Designing an antibody Fv against Bacillus subtilis YkzF

The target is YkzF, an uncharacterized protein from Bacillus subtilis. The site is almost entirely helical, with a hydrophobic patch set among acidic side chains and an arginine.

Target sequence: MRMSLIGERFTEEEQKLLLNILINHEYAIELLSSEINDIETGTKNVDGTTYKKLVTLYDRFRFEN

Starting Fv: VH: QVQLVQSGAEVKKPGASVKVSCKAFGYTFRAALIHWVRQAPGQGLEWVGWINTVTGEIRYAQKFQGRVTMTRDTSISTAYMELSRLRSDDTAVYYCARVDYTEPPSAARYWGQGTMVTVSS VL: DIQMTQSPSSVSASVGDRVTIACQASQSISSYLNWYQQRPGKAPQLLIYKASTLQSGVPSRFSGSGSGTDFTLTINSLQPEDFATYYCQQSYSATFTFGGGTKLEIK

Computed backbone of the complex, before any changes:
């Protein structure tokens, strides 16, 4: 078992497993929609680059699975 | 509250192109898919495609691949659909519609008034 | 593209009747199914999204059900203003295809 450094919680294999589970789970789309809503209502502040990346990520989860 | 206002009616000859605009009012530029949907006289709704207002990503119905181009100008909150090599069976009302990421996601809550495109000799 | 088959193509009914409209997808679309109402000469209006959720402002006599491939729109106690054409639309895939429509005529 690989020990984590500060800011690194998971092995590369665990990261791939988590990503694969998330990509194939309907809840991921709901989380992304909620995140976008928080930004657009002003509840959460992010820069425009992060906002674009979230919108891109939402579309990839919805339409590229 | 969002309002979509489309450009006016067009009369074109076969072989020409048409470009329809769809301007959004009531929100600053925010993420949406702007869909284009057409309806021939007496017929049902036919999905043409969409453009993402933030990313510029596009998707077209297979039927329109190679003849349709969707663009947007974020500075004036406007989406465009251009259809080339027009035929008489392209005569239809062309709607734009806005699909948001929330409230509700994945459904067209807001629709433009429609733009009649008539293709005749 | 996912094909959407809608039935019947038209229906005639009286005020107060219960009307059911069916929509079938060529493959599973989960619950990514919308219903629209279109009155003559007007743009479509969203009635129901995610198969069963009423859009804000839509009367409670409208309801939607189903998941997978088979979906229904039900209008309880039909009113004169419900004279319109109804469309289903899948939003499961990137290609948001429509059903052929059902024209509702009030006797």

All structures and binding outcomes here are computed predictions, not laboratory measurements. Antibody residues are marked VH or VL, and unmarked residues belong to the target. Numbering runs sequentially along each chain. Each variant is built on the best design so far, the incumbent, and compared with it.

The first variant is VH L33R + VH T102S + VL S30R + VL S91D. Initially, VH L33 rests on F63, VH T102 lies against S33 and N37, VL S30 has no lasting contact, and the VL S91 backbone hydrogen-bonds to R62. The combination is predicted to improve binding slightly and becomes the incumbent. VH R33 keeps F63 and adds a salt bridge to D59, VL D91 adds one to R62, and VH S102 hydrogen-bonds to N37. Complementary charge probably helps, though no single mutation can take the credit.

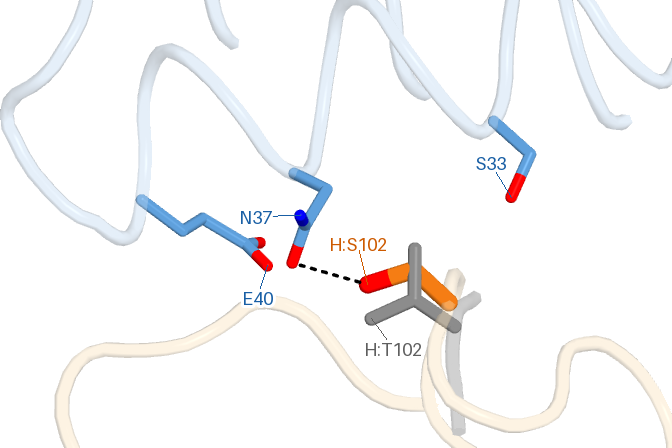
VH T102S near S33, N37 and E40, with the old side chain gray, the new one orange and target residues blue. Dashes in these pictures mark polar contacts in a single prediction; the text goes by what most predictions agree on, which may be fewer bonds.

VH R33L + VH S102T + VL R30S reverts the residues that bridge to D59, bond to N37 and graze E26, respectively. It underperforms in silico. Leucine still reaches F63 but cannot pair with D59, and a salt bridge from VH R30 to E40 also disappears. The three incumbent residues appear useful as a group, so they stay.

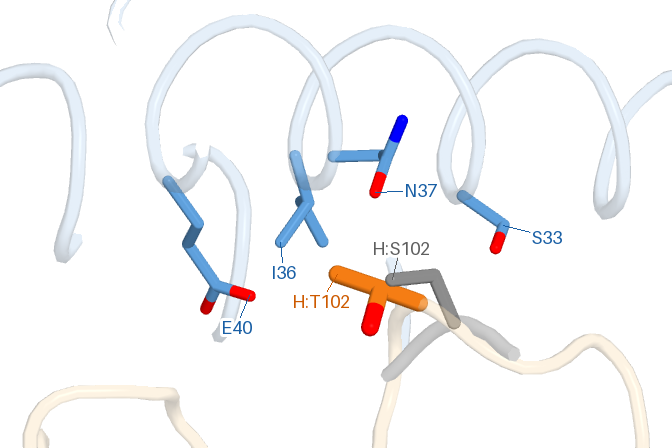
VH S102T with S33, I36, N37 and E40.

In VH V54Y + VH S102N + VH S106P + VL R30S, the outgoing valine touches K52, the serines bond to N37 and to Y58 and R62, and the arginine skims E26. The variant is predicted to weaken binding. VH Y54 contacts Y51 and K52, and VH N102 preserves the N37 bond. Proline, however, has no hydroxyl to offer Y58 or R62, a plausible source of the loss.

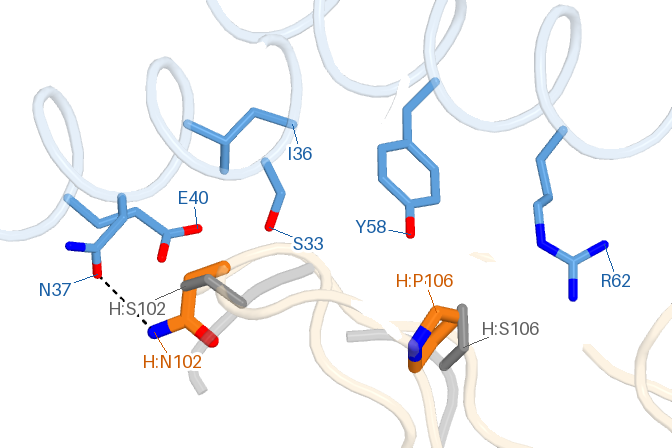
VH S102N + VH S106P with N37, Y58, R62 and nearby target residues.

Next is VH R33W + VH N52M + VH T55Q + VH S102N. VH R33 and VH N52 both engage D59, VH T55 brushes K52 and T56, and VH S102 bonds to N37. This set is predicted to impair binding severely. No reliable pose emerges, but replacing two polar partners of D59 with larger hydrophobic surfaces may be responsible.

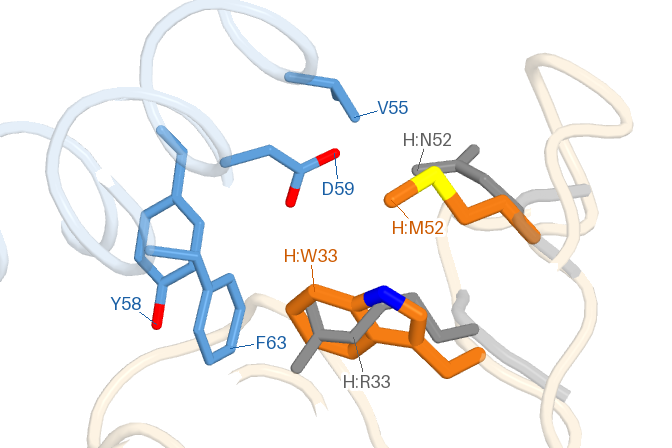
VH R33W + VH N52M with V55, Y58, D59 and F63.

VH R33E + VH E103G + VL Y32K reverses the charge facing D59, removes a glutamate that grazes N37, and replaces a tyrosine lying against R62. It underperforms by a wide margin in silico. VH E33 finds a salt bridge to R62 but sits close to D59, which also loses its bond from VH N52. Repulsion between the acids likely outweighs the new hydrogen bonds from VH G103 to S33 and VL K32 to R62.

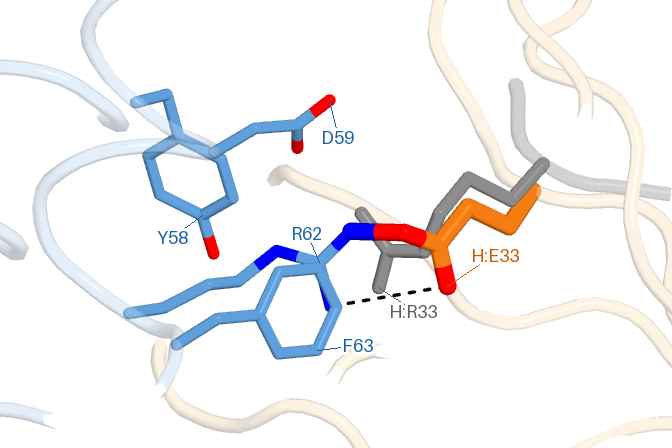
VH R33E with Y58, D59, R62 and F63.

VH P105G + VL R30S + VL D91S changes a proline lightly touching S33 and Y58, the arginine near E26, and the aspartate paired with R62. It is predicted to weaken binding slightly. VL S91 retains the backbone bond to R62 without the salt bridge, and the other two new residues make no stable contact. The surviving bond may limit the cost.

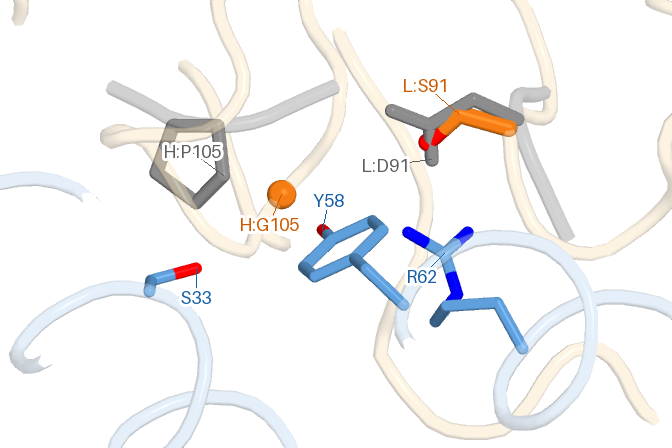
VL D91S + VH P105G with S33, Y58 and R62.

With VH E103T + VH P105G + VH R109K, the changes fall on marginal positions: the glutamate grazes N37, the proline grazes S33 and Y58, and the arginine has no regular partner. Predicted binding is essentially unchanged, and the incumbent stays. VH T103 only just reaches S33 and the others hold nothing, consistent with little being at stake.

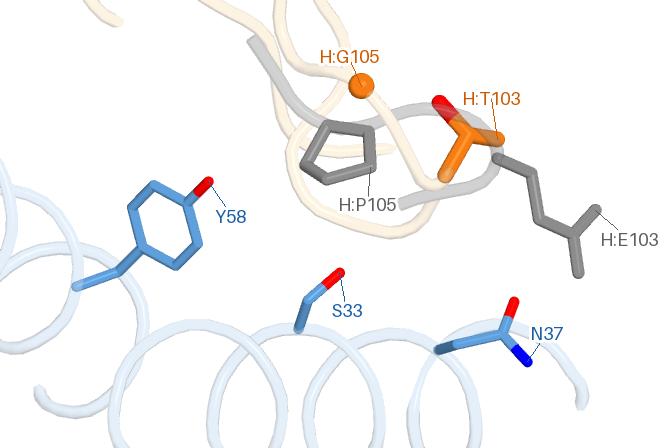
VH E103T + VH P105G with S33, N37 and Y58.

VH N52L + VH V54Q + VH T55D reworks CDR-H2, where the asparagine bonds to D59, the valine meets K52, and the threonine skims K52 and T56. The variant roughly ties the incumbent in silico and is not kept. VH L52 gives up the bond, VH Q54 lies against K52 and V55, and VH D55 finds no partner. The asparagine's bond seems dispensable, perhaps because VH R33 still serves D59.

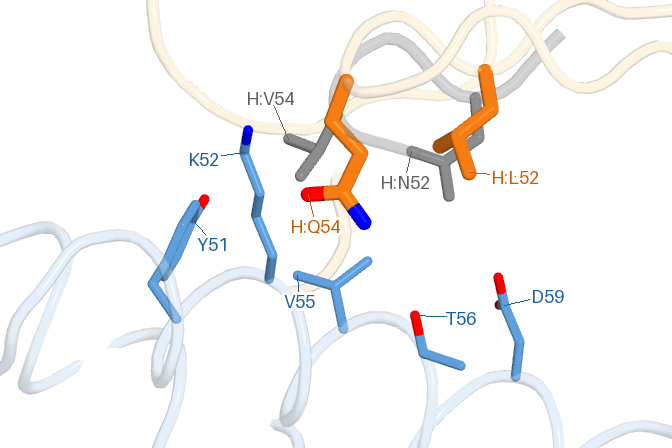
VH V54Q + VH N52L with Y51, K52, V55, T56 and D59.

VH R30H + VH N52V + VL D91Q replaces the arginine that engages N37 and E40, along with partners of D59 and R62. Predicted binding holds about level, leaving the incumbent in place. VH H30 hydrogen-bonds to E40, VH V52 brushes V55 and D59, and VL Q91 keeps the backbone bond to R62. Two salt bridges vanish at no evident cost, which the contacts do not fully explain.

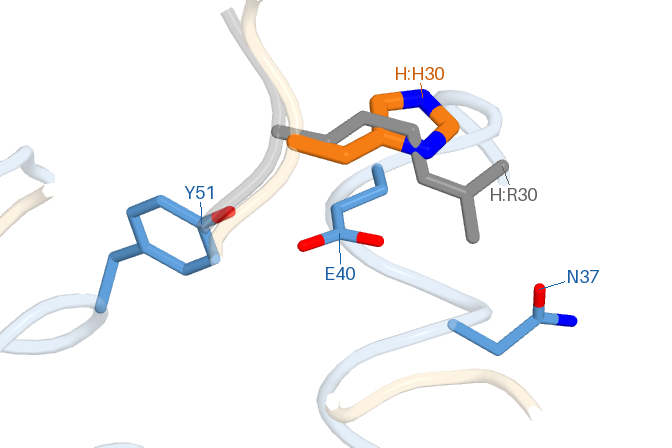
VH R30H with N37, E40 and Y51.

Then comes VH A31F + VH T55E + VL D91W. The alanine sits against V55 with its backbone bonded to E40 and Y51, the threonine is near K52 and T56, and the aspartate holds R62. The mutations are predicted to weaken binding greatly. The complex cannot be modelled with confidence, so crowding by two large aromatic side chains is only a possible explanation.

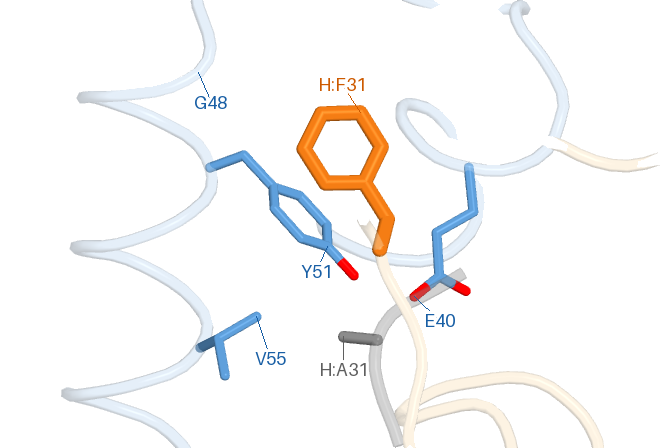
VH A31F with E40, G48, Y51 and V55.

VH R30L + VH R33E + VL R30S exchanges the arginines facing E40, D59 and E26. It underperforms heavily in silico, with no dependable structure to inspect. Removing three positive charges and adding a negative one probably suits this acidic surface poorly.

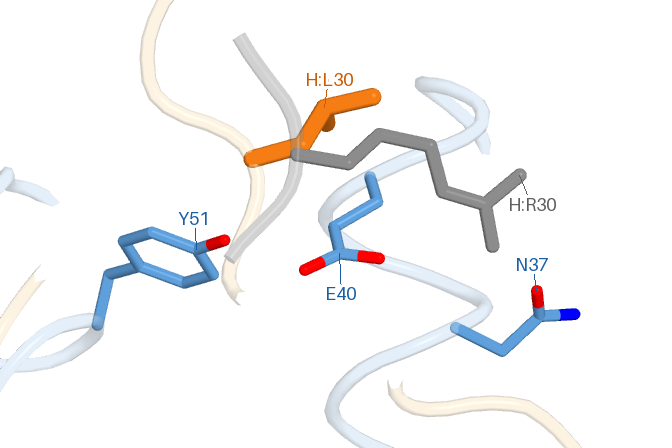
VH R30L with N37, E40 and Y51.

In VH F29Y + VH P105G + VH S106D, the old phenylalanine grazes E40 and Y51, the proline grazes S33 and Y58, and the serine bonds to Y58 and R62. This variant is predicted to strengthen binding and becomes the incumbent. VH Y29 settles against E40, while VH D106 keeps the Y58 bond and forms a salt bridge with R62. Earlier sets containing VH P105G bring no gain, which points toward the aspartate or tyrosine without isolating either.

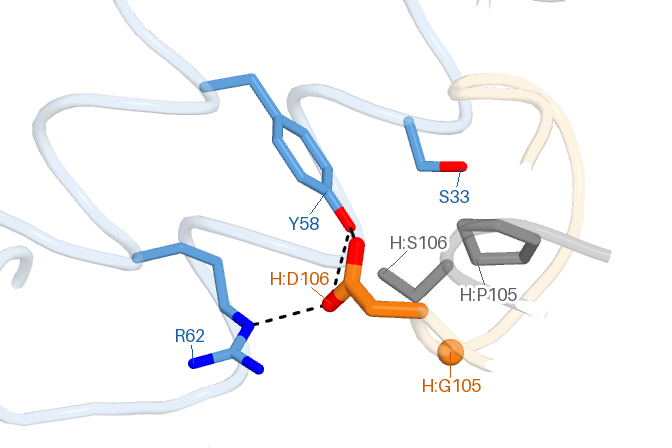
VH S106D + VH P105G with S33, Y58 and R62.

VH N52V + VH E103T + VH R109K alters the asparagine bonded to D59, a glutamate now brushing S33, and an arginine with no stable contact. It slightly outperforms the incumbent in silico and is carried forward. VH V52 lightly touches V55 and D59, VH T103 does the same at S33 and Y58, and VH P104 gains contact with E30. All three mutations appear in earlier neutral variants, and the contacts offer no clear reason for this small gain.

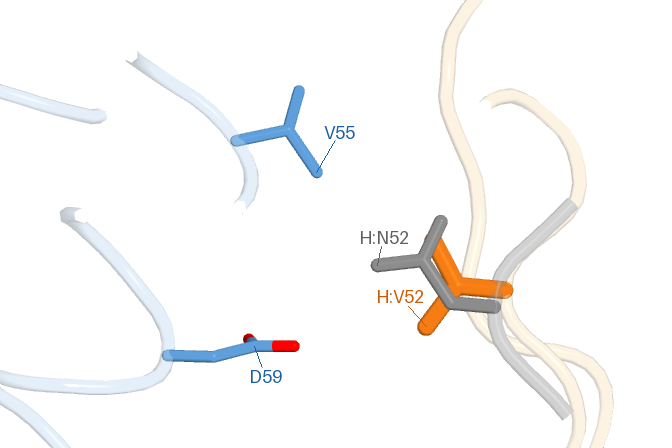
VH N52V with V55 and D59.

VH V54Y + VH Y101V + VH P104A + VL A94K spans both chains. VH Y101 lies across I36, V55, Y58 and D59 and hydrogen-bonds to D59, while VH V54 meets V55, VH P104 meets E30 and S33, and VL A94 meets F63. The set is predicted to impair binding sharply, and its placement is uncertain. Valine probably cannot fill the tyrosine's space, and lysine may be a poor neighbour for F63.

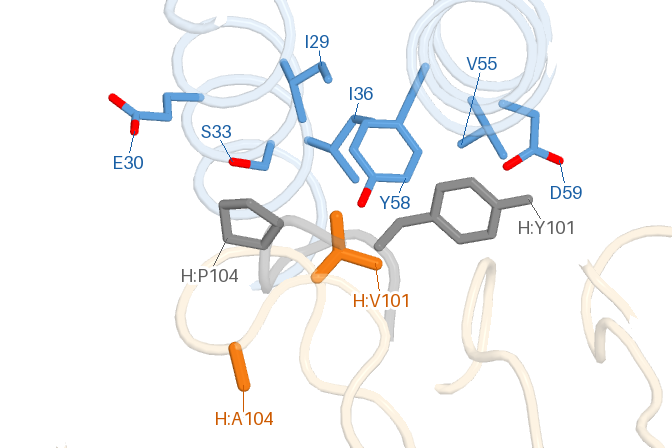
VH Y101V + VH P104A with E30, S33, I36, Y58 and nearby target residues.

VH R30Y + VH Y101L + VH P104S replaces the arginine at N37 and E40, that same central tyrosine, and the proline against E30 and S33. It is predicted to weaken binding. VH Y30 contacts E40 and Y51 without a salt bridge, and VH S104 loses touch with the target. VH L101 keeps only Y58 and the backbone bond to S33, suggesting that hydrophobicity alone does not replace tyrosine's reach and hydroxyl.

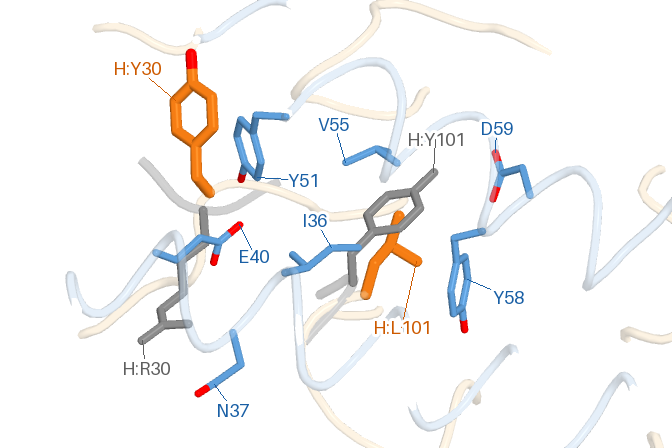
VH Y101L + VH R30Y with E40, Y51, Y58, D59 and nearby target residues.

VH R30K + VH R33Y + VH T55L swaps the arginines paired with E40 and D59, plus a threonine skimming K52, V55 and T56. The result underperforms in silico. VH L55 sits more snugly, VH Y33 hydrogen-bonds to D59 and touches F63, and VH K30 rests on E40. Neither salt bridge survives, and the extra packing apparently does not compensate.

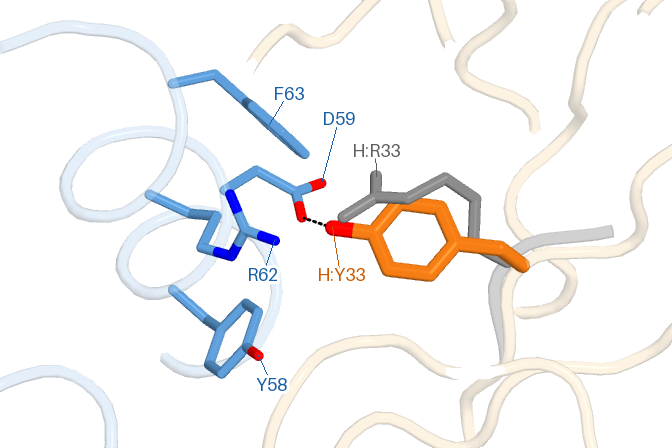
VH R33Y with Y58, D59, R62 and F63.

VH R33Y + VH Y101M + VL A94M changes both residues bonded to D59 and the alanine beside F63. It is predicted to impair binding greatly. VH Y33 bonds to D59 and VL M94 keeps F63, but VH M101 loses I36 and D59, and VH R30 loses its bonds to N37 and E40. A looser hold on both acids and the hydrophobic patch is the likely cause.

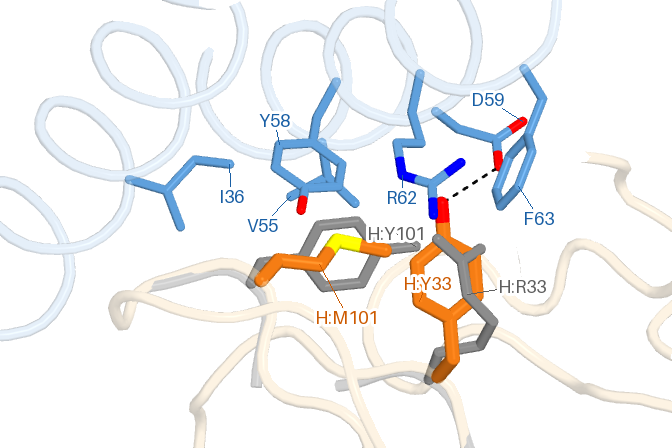
VH Y101M + VH R33Y with I36, V55, Y58, D59, R62 and F63.

The best design overall is VH F29Y + VH L33R + VH N52V + VH T102S + VH E103T + VH P105G + VH S106D + VH R109K + VL S30R + VL S91D. It far outperforms the starting Fv in silico, with moderate confidence in the modelled interface.

Final Fv: VH: QVQLVQSGAEVKKPGASVKVSCKAFGYTYRAARIHWVRQAPGQGLEWVGWIVTVTGEIRYAQKFQGRVTMTRDTSISTAYMELSRLRSDDTAVYYCARVDYSTPGDAAKYWGQGTMVTVSS VL: DIQMTQSPSSVSASVGDRVTIACQASQSIRSYLNWYQQRPGKAPQLLIYKASTLQSGVPSRFSGSGSGTDFTLTINSLQPEDFATYYCQQDYSATFTFGGGTKLEIK

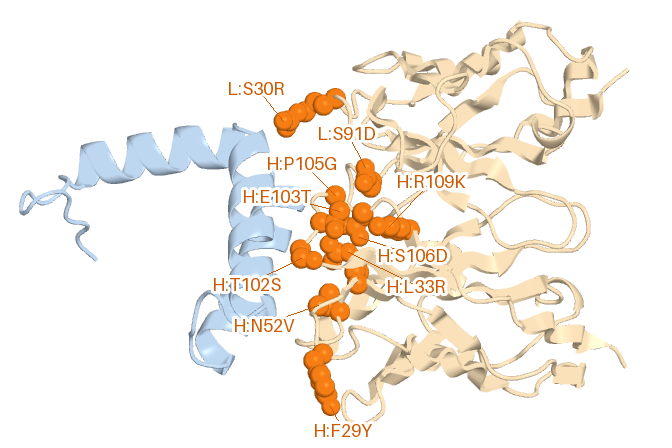
The final complex, with the target pale blue, the binder pale orange and side chains changed from the start as orange spheres.

The predictions favor a tyrosine at VH 101, covering I36, V55 and Y58 while bonding to D59, surrounded by matched charges. Arginine suits VH 33, where it reaches D59 and F63, and VH 30, opposite E40, although one neutral variant carries histidine there. VL R30 pairs with E26, and VL K50 with E26 and E30. The basic R62 is best met by aspartate at VH 106 and the backbone of VL 91, while nonpolar VL A94 and VL F96 flank F63.

VH 52, 54, 55, 103 and 109 look more forgiving. Bearing in mind that every mutation is assessed alongside others, the predictions argue against an acid at VH 33, aliphatic replacements for VH Y101, proline at VH 106, and large aromatics at VH 31 and VL 91 together.